# A nanobody interface around a phenylalanine of a bacterial DNA-binding protein

A phenylalanine at the end of a helix, flanked by a valine and a nearby proline, distinguished the site studied on this DNA-binding protein from Eubacteriales. The binder was a nanobody of 125 residues, numbered sequentially along its chain rather than by an antibody scheme. All structures and all effects on binding were computed by a predictive model, and none was measured.

Target sequence: MYNRLLNAMKEKNITITQIANLLGCRVATASDKINGVVDCGFYFDEATKIKNVFFPEYDIEYLFQREKRIA

Starting design: QVQLVESGGGVVQTGDSLMLSCTVSGHTLSDITVGWFRQTPRKQREFVAAILGRYNITIYGNSVKGRFTVSRDNAKNMVYLRMNSLKPEDTAVYFCAVDLNLERSPFYPRYYNYWGQGTQVTVSS

Predicted complex (target, then binder):
Amino acid sequence: MYNRLLNAMKEKNITITQIANLLGCRVATASDKINGVVDCGFYFDEATKIKNVFFPEYDIEYLFQREKRIA
Amino acid sequence: QVQLVESGGGVVQTGDSLMLSCTVSGHTLSDITVGWFRQTPRKQREFVAAILGRYNITIYGNSVKGRFTVSRDNAKNMVYLRMNSLKPEDTAVYFCAVDLNLERSPFYPRYYNYWGQGTQVTVSS
């Protein structure tokens, strides 16, 4: 789960739909990655694109740090 | 070579609507980012809105969100900024600009390769 990304999106009013359009994927795919529904996260090139376009002021390692898995 | 011509500026009253146009020559709108910036005396250029061509993503500055809408007409190579519920704080010279790189932030004026001359918008109390 990418909590830091979700918080940044809320602060800047960036939607999951905008993320999905940037990556060329379905909204559900982007949502599942962001919310930790699936084990695979964003690839580095995907994370770099999101950071560079929407969140240039954020550190990429901070922004895409995942929460530890909840058992 | 890209050239940009803004139009549609003028003097309006608080609460009015106005639509700015930007005619883009020399490039296809789907291949570029078109951004709208505004500048008042003594302040740096402020990001207003952008439309990211290939992605068809619109992005708005916090001060204008919910009031302004950016759109485009690809056949006419024109980008529009519809400004609703105008306030005196919106008084500025409005510029359209083009960034040829779709992979970088629309927020920073230094990333834009080409700029229009600007059009004045004045909102009276």
């Amino acid at each position: 789960m990418y909590n830091r990304l979700l918080n940044a999106m809320k602060e800047k009013n960036i939607t999951i739909t905008q993320i999905a359009n940037l990556l060329g994927c379905r909204v559900a795919t982007a949502s599942d990655k962001i919310n930790g529904v699936v084990d695979c996260g964003f690839y580095f090139d995907e994370a770099t694109k999101i950071k560079n376009v929407f969140f240039p002021e954020y550190d990429i390692e901070y922004l895409f740090q995942r929460e530890k898995r909840i058992a | 070579q890209v050239q940009l011509v803004e139009s549609g500026g003028g003097v309006v009253q608080t609460g009015d609507s106005l639509m700015l146009s930007c005619t883009v020559s020399g490039h296809t709108l789907s291949d570029i980012t078109v951004g709208w910036f505004r500048q008042t005396p003594r302040k740096q250029r402020e990001f207003v809105a952008a439309i990211l061509g290939r992605y068809n993503i619109t992005i708005y500055g916090n001060s204008v969100k919910g009031r302004f809408t950016v759109s485009r007409d690809n056949a006419k190579n024109m980008v529009y900024l519809r400004m609703n519920s105008l306030k005196p704080e919106d008084t500025a010279v409005y510029f359209c600009a083009v960034d040829l790189n779709l992979e970088r932030s629309p927020f920073y004026p230094r990333y834009y390769n080409y700029w229009g001359q600007g059009t004045q918008v004045t909102v009276s109390s």

In the starting model, binder Y55, I57, T58 and I59 of CDR2 lay against a face formed by target Q18, N21, L22, K49 and F54. From CDR3, E103 paired with target K49, and residues 105 to 108 covered target K12, N52, V53, F54 and P56. Framework residue K65 rested on target N13. Every change was made in the binder, and each variant was compared with its parent, the best design up to that point.

## The CDR3 contacts at target P56 and K49

F107->T + Y108->T was predicted to make the nanobody bind far worse. In the parent, F107 packed against target K12, F54 and P56, and Y108 also lay on P56, whereas the variant could not be placed reliably. Proline and phenylalanine offer flat, nonpolar surfaces that small threonines would probably cover poorly, although the loss could not be assigned to either position.

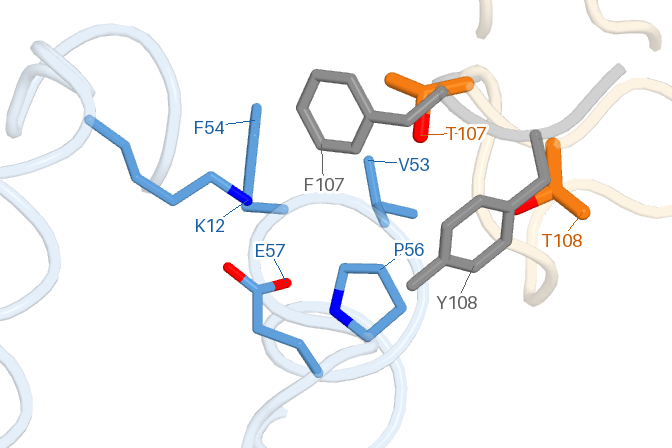
F107->T + Y108->T near target K12, F54 and P56, with old side chains in gray, new ones in orange and target residues in blue. Here and below, any dashes link polar atoms that lie close in one sampled model; the text follows the consensus of the predictions, so the two can differ.

With E103->D, predicted binding came out stronger, and this variant became the parent. The glutamate had formed a salt bridge with target K49, while the shorter aspartate only grazed target K49, N52 and V53. The contacts did not explain the gain. Aspartate may have kept a negative charge near the lysine without the cost of ordering a longer side chain.

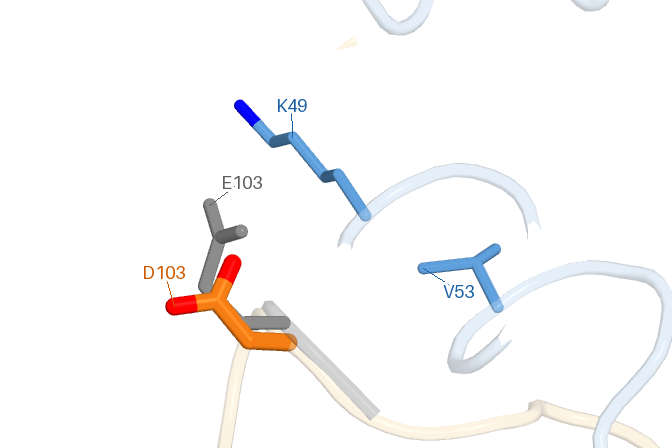
E103->D beside target K49 and V53.

## CDR2 and the helical face from target Q18 to K49

Had I57->R + Y108->H been adopted, the target was expected to be held far more weakly. I57 had nestled in CDR2 among target Q18, N21, L22 and F54, and Y108 had covered target P56, but no dependable complex emerged for the variant. A long, charged arginine seemed ill suited to a seat on leucine and phenylalanine, though the smaller, more polar histidine may have contributed.

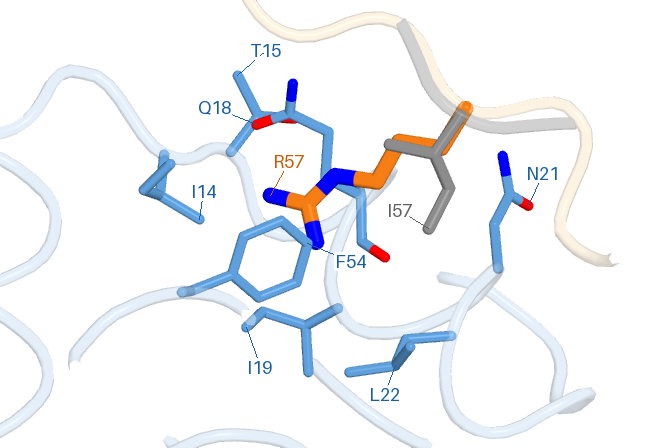
I57->R, laid onto the parent's pose, near target Q18, N21, L22 and F54.

Y55->F + Y108->S made the binder a far poorer partner in the prediction and left its position uncertain. Y55 had packed on target L22 and K49 and formed a hydrogen bond to K49. Phenylalanine kept the ring but lacked the hydroxyl, while serine removed the ring that had lain on target P56. Either loss could have been responsible.

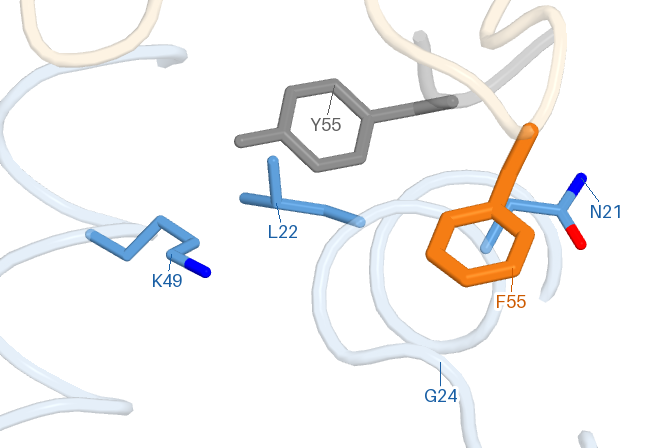
Y55->F near target N21, L22 and K49.

With Y55->V alone, modelled binding was far weaker, and the nanobody found no settled pose. Valine was presumably too short to span target L22 and K49, and it had no polar group to offer the lysine. Hydrophobicity by itself thus appeared insufficient at this position.

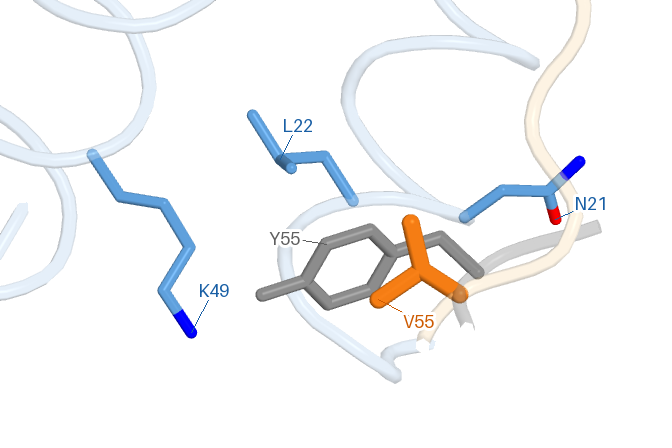
Y55->V beside target N21, L22 and K49.

Under D103->E + R104->S, the predicted hold on the target stayed about the same, and the parent was retained. E103 recovered its salt bridge to target K49, while S104, like the arginine, merely brushed target N52 and V53. Binder Y55, however, lost both its packing and its hydrogen bond to K49, suggesting that the two binder residues could compete for one lysine.

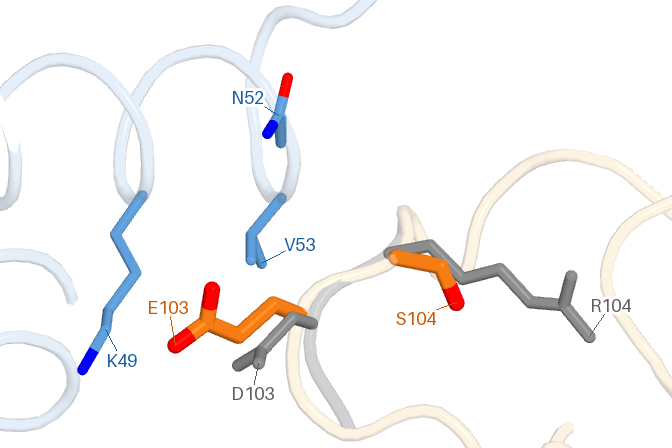
D103->E + R104->S near target K49, N52 and V53.

L52->S was computed to make binding far worse. This CDR2 leucine had made only glancing contact with target V53, yet the serine variant gave no trustworthy arrangement of the two proteins. So small a contact hardly accounted for the result, and the leucine may instead have supported the shape of the binding loops.

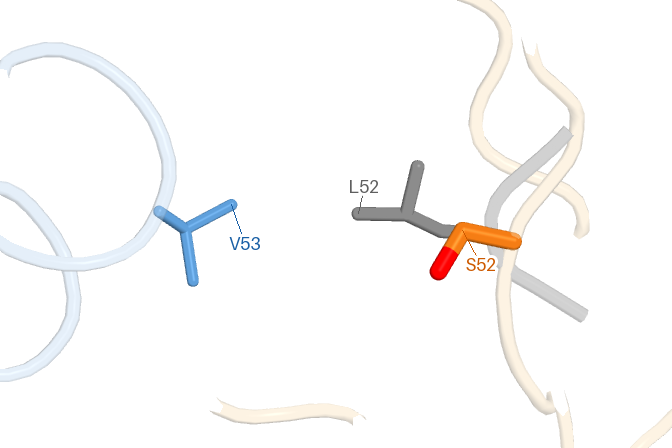
L52->S, laid onto the parent's pose, beside target V53.

With I57->E, binding came out far weaker in the model, which no longer docked the nanobody with any certainty. The isoleucine had joined target Q18, N21, L22 and F54 in one cluster. Placing a carboxylate against L22 and F54 would strip it of water without a compensating charge, so the site probably required a nonpolar side chain.

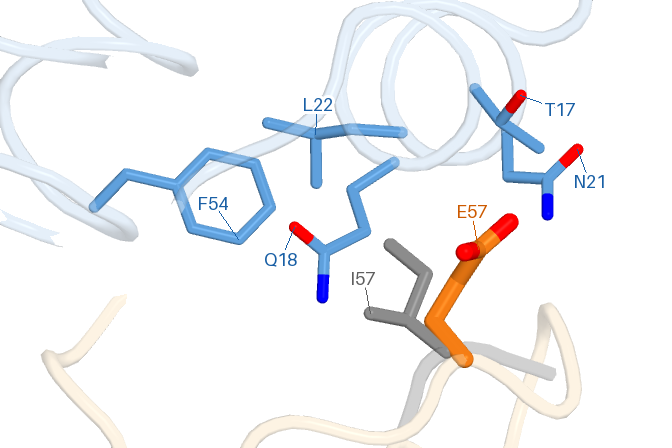
I57->E, laid onto the parent's pose, among target Q18, N21, L22 and F54.

## The edge at target N52 and V53, and the periphery

Adopting S105->T was predicted to tighten the hold on the target, and the change was carried forward. The CDR3 serine had formed a backbone-to-backbone hydrogen bond with target N52, bonded to the backbone of target V53 and packed on target P56. Threonine preserved all of these and added packing on V53. Its extra methyl group was the likely source of the gain, supplying nonpolar surface without sacrificing the hydroxyl.

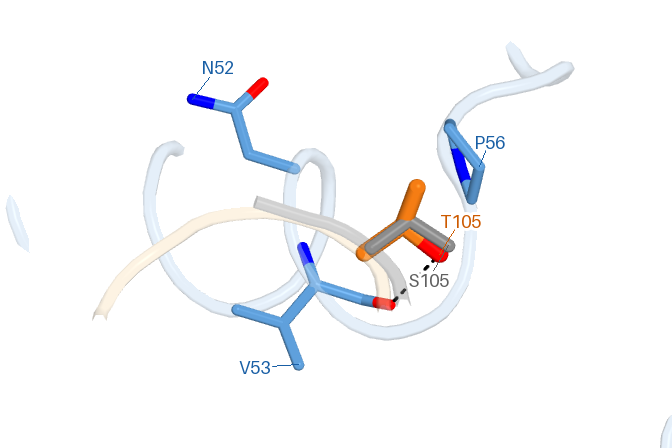
S105->T against target N52, V53 and P56.

D99->L + N113->D left the nanobody binding no differently, to a first approximation, in the prediction, and the pair was set aside. Neither CDR3 position touched the target consistently before or after. Binder F107 lost its packing on target P56, an indication that distant changes could shift the loop.

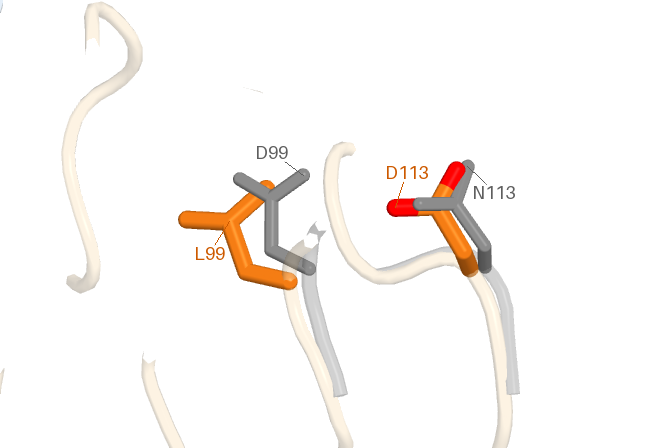
D99->L + N113->D, with no target residue close enough to be drawn.

With G53->P + F107->Y, computed binding was far weaker. Y107 kept the phenylalanine's contacts with target K12, F54 and P56, and binder position 53 remained without a steady partner. Elsewhere, binder I57 came away from target Q18 and binder I59 from target I14. A rigid proline in place of a flexible glycine may have distorted CDR2, but the two changes were not separated.

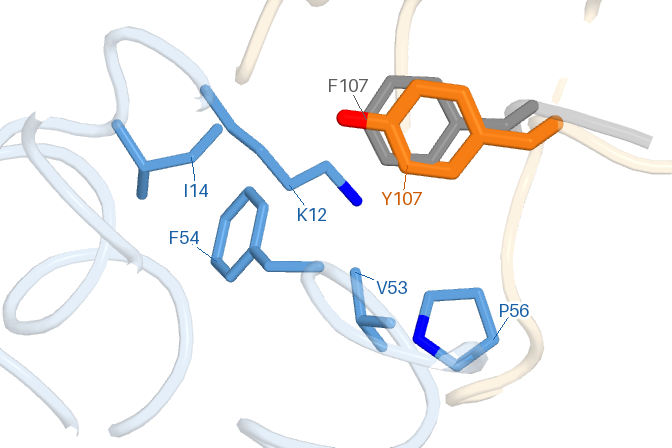
F107->Y near target K12, I14, F54 and P56.

Had R54->K been introduced, the target was expected to be held about equally tightly, so the parent stood. Neither side chain at this CDR2 position made a lasting contact with the target, and the exchange conserved the positive charge.

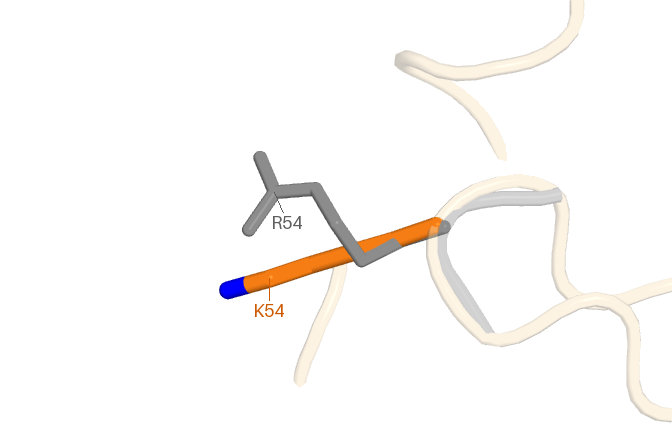
R54->K, with no target residue near enough to be shown.

D103->S was predicted to make binding far worse and yielded no convincing complex. The aspartate had only skimmed target K49, N52 and V53, so lost packing was an unlikely cause. Since designs with either acid had docked, the negative charge probably mattered, whether by attracting K49 or by organising CDR3.

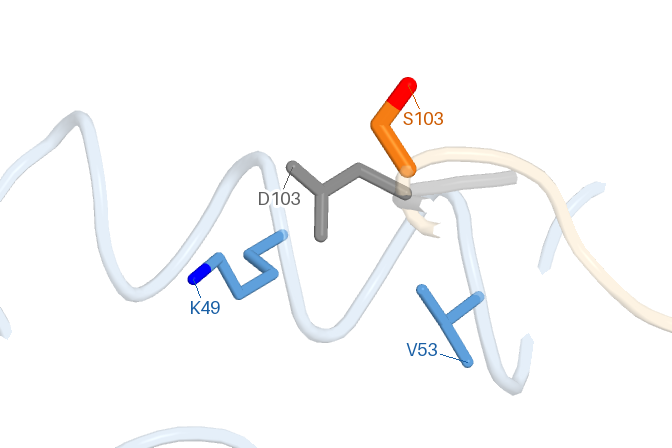
D103->S, laid onto the parent's pose, near target K49 and V53.

## The patch around target F54 and its neighbours

With F107->R, modelled binding came out far weaker, and the nanobody's placement became unreliable. The phenylalanine had lain against target K12, F54 and P56. Arginine removed the aromatic ring and brought a positive charge towards K12, both plausible reasons for a poor fit.

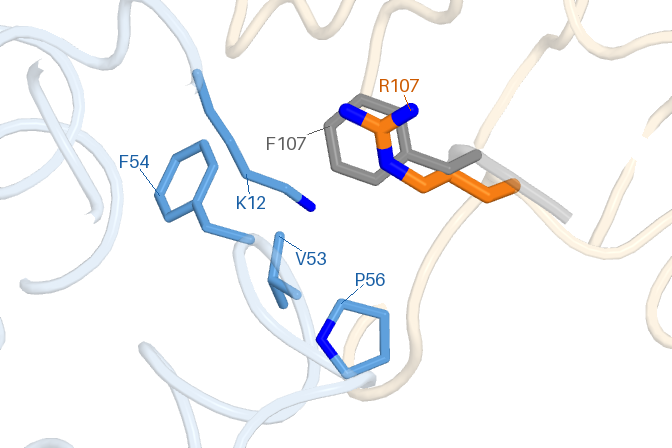
F107->R near target K12, F54 and P56.

Under D99->L + D103->E, the predicted hold on the target was weaker. L99 stayed clear of the target, and E103 this time formed no salt bridge, touching target K49, N52 and V53 as lightly as the aspartate had. The contacts offered no explanation, although the direction agreed with the earlier preference for aspartate.

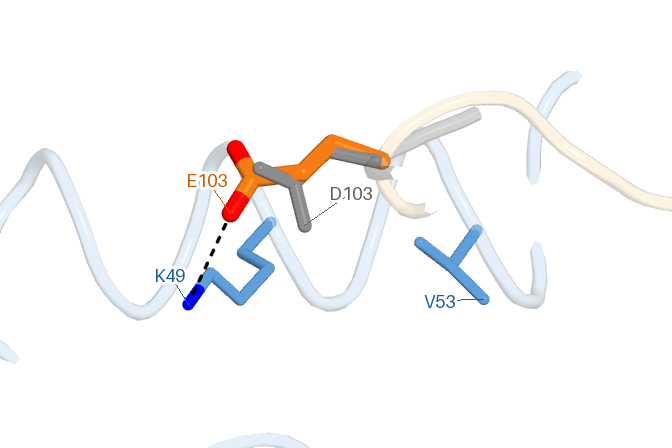
D103->E beside target K49 and V53.

R104->I made no appreciable difference to computed binding and was not kept. Isoleucine, like arginine, sat at the fringe of target N52 and V53. Binder Y55 gained packing on target N21 but lost its hydrogen bond to K49, binder D103 gained packing on K49, and binder I59 left target I14. These small rearrangements apparently cancelled out.

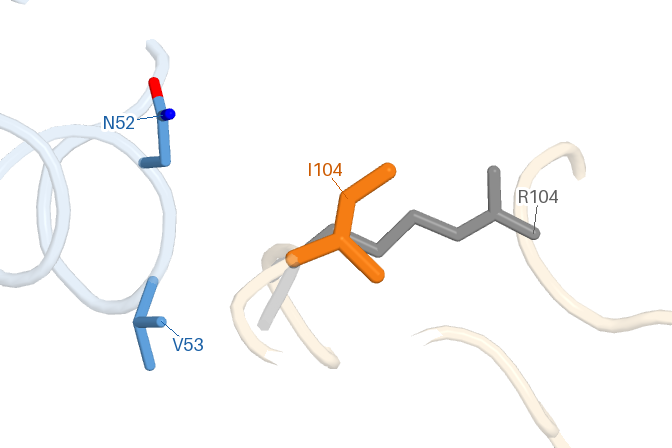
R104->I beside target N52 and V53.

With D99->L + F107->Y, predicted binding came out stronger, and the variant became the parent. Y107 retained the packing on target K12, F54 and P56, L99 made no regular contact, and binder I59 lost its contact with target I14. No new interaction explained the gain, and neither change was tested alone. The result did show that tyrosine could be accommodated, which pointed to the proline as the likelier difficulty in G53->P + F107->Y.

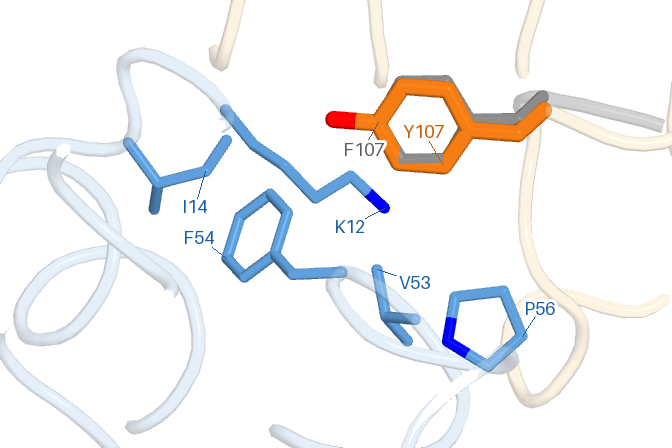
F107->Y against target K12, I14, F54 and P56.

Had T105->R + Y107->T been adopted, the target was expected to be held far more weakly, with no well-defined binding mode. T105 had fitted closely against target N52, V53 and P56, where arginine was probably too bulky. Threonine at 107 also withdrew the ring from target K12, F54 and P56, so the individual effects remained unresolved.

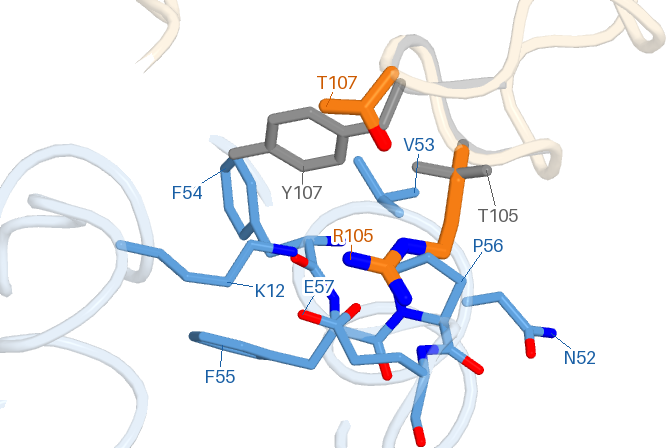
T105->R + Y107->T, laid onto the parent's pose, near target K12, N52, V53, F54 and P56.

I57->N + R104->W was predicted to make the nanobody bind far worse, and no credible pose was obtained. Asparagine put a polar amide where isoleucine had packed on target Q18, N21, L22 and F54, while tryptophan added bulk at a position that had scarcely reached target N52 and V53. The other results at 57 made the asparagine the more likely cause, without excluding the tryptophan.

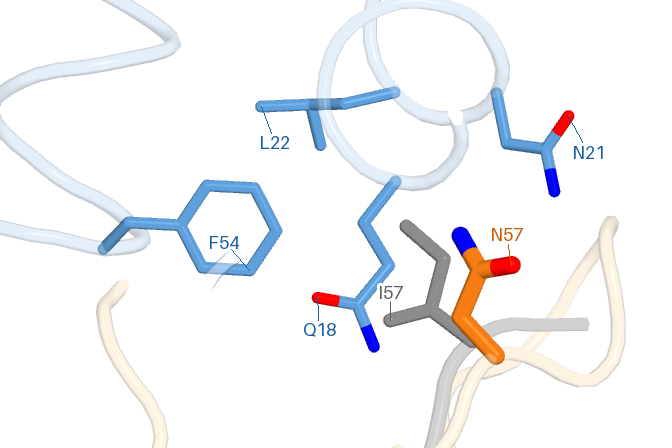
I57->N, laid onto the parent's pose, among target Q18, N21, L22 and F54.

## The interface as a whole

The best design carried D99->L + E103->D + S105->T + F107->Y. It was predicted to bind far better than the starting nanobody, and its interface was modelled with confidence.

Final design: QVQLVESGGGVVQTGDSLMLSCTVSGHTLSDITVGWFRQTPRKQREFVAAILGRYNITIYGNSVKGRFTVSRDNAKNMVYLRMNSLKPEDTAVYFCAVLLNLDRTPYYPRYYNYWGQGTQVTVSS

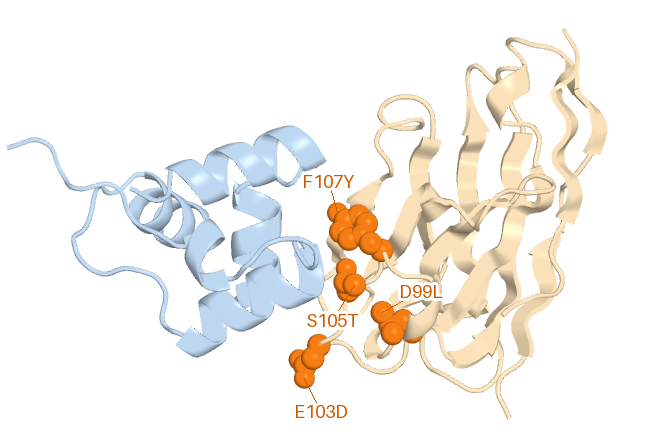
The whole final complex, with the target in pale blue, the binder in pale orange and the side chains that differ from the start as orange spheres.

The predictions favored a binder that enclosed target F54 from two sides, with nonpolar I57 reaching across to target L22 and an aromatic ring at 107 spanning target K12, F54 and P56. Binder Y55 supplied both a ring and a hydrogen bond at target L22 and K49. At 105, threonine combined hydrogen bonds to the backbone of target N52 and V53 with close packing. Position 103 favored an acid, preferably aspartate, even without a salt bridge. Binder P106 on target V53, Y108 on target P56, and hydrogen bonds from the T58 backbone to target Q18 and from K65 to target N13 completed the interface.

The predictions argued against charge at binder position 57, arginine at 107, valine at 55, and serine at 52 or 103. Proline at 53, threonine at 107, bulk at 105 and replacement of Y108 were also disfavored, though only in combination with other changes. Binder position 54 accepted lysine and 104 accepted serine or isoleucine, but neither offered a predicted gain in binding.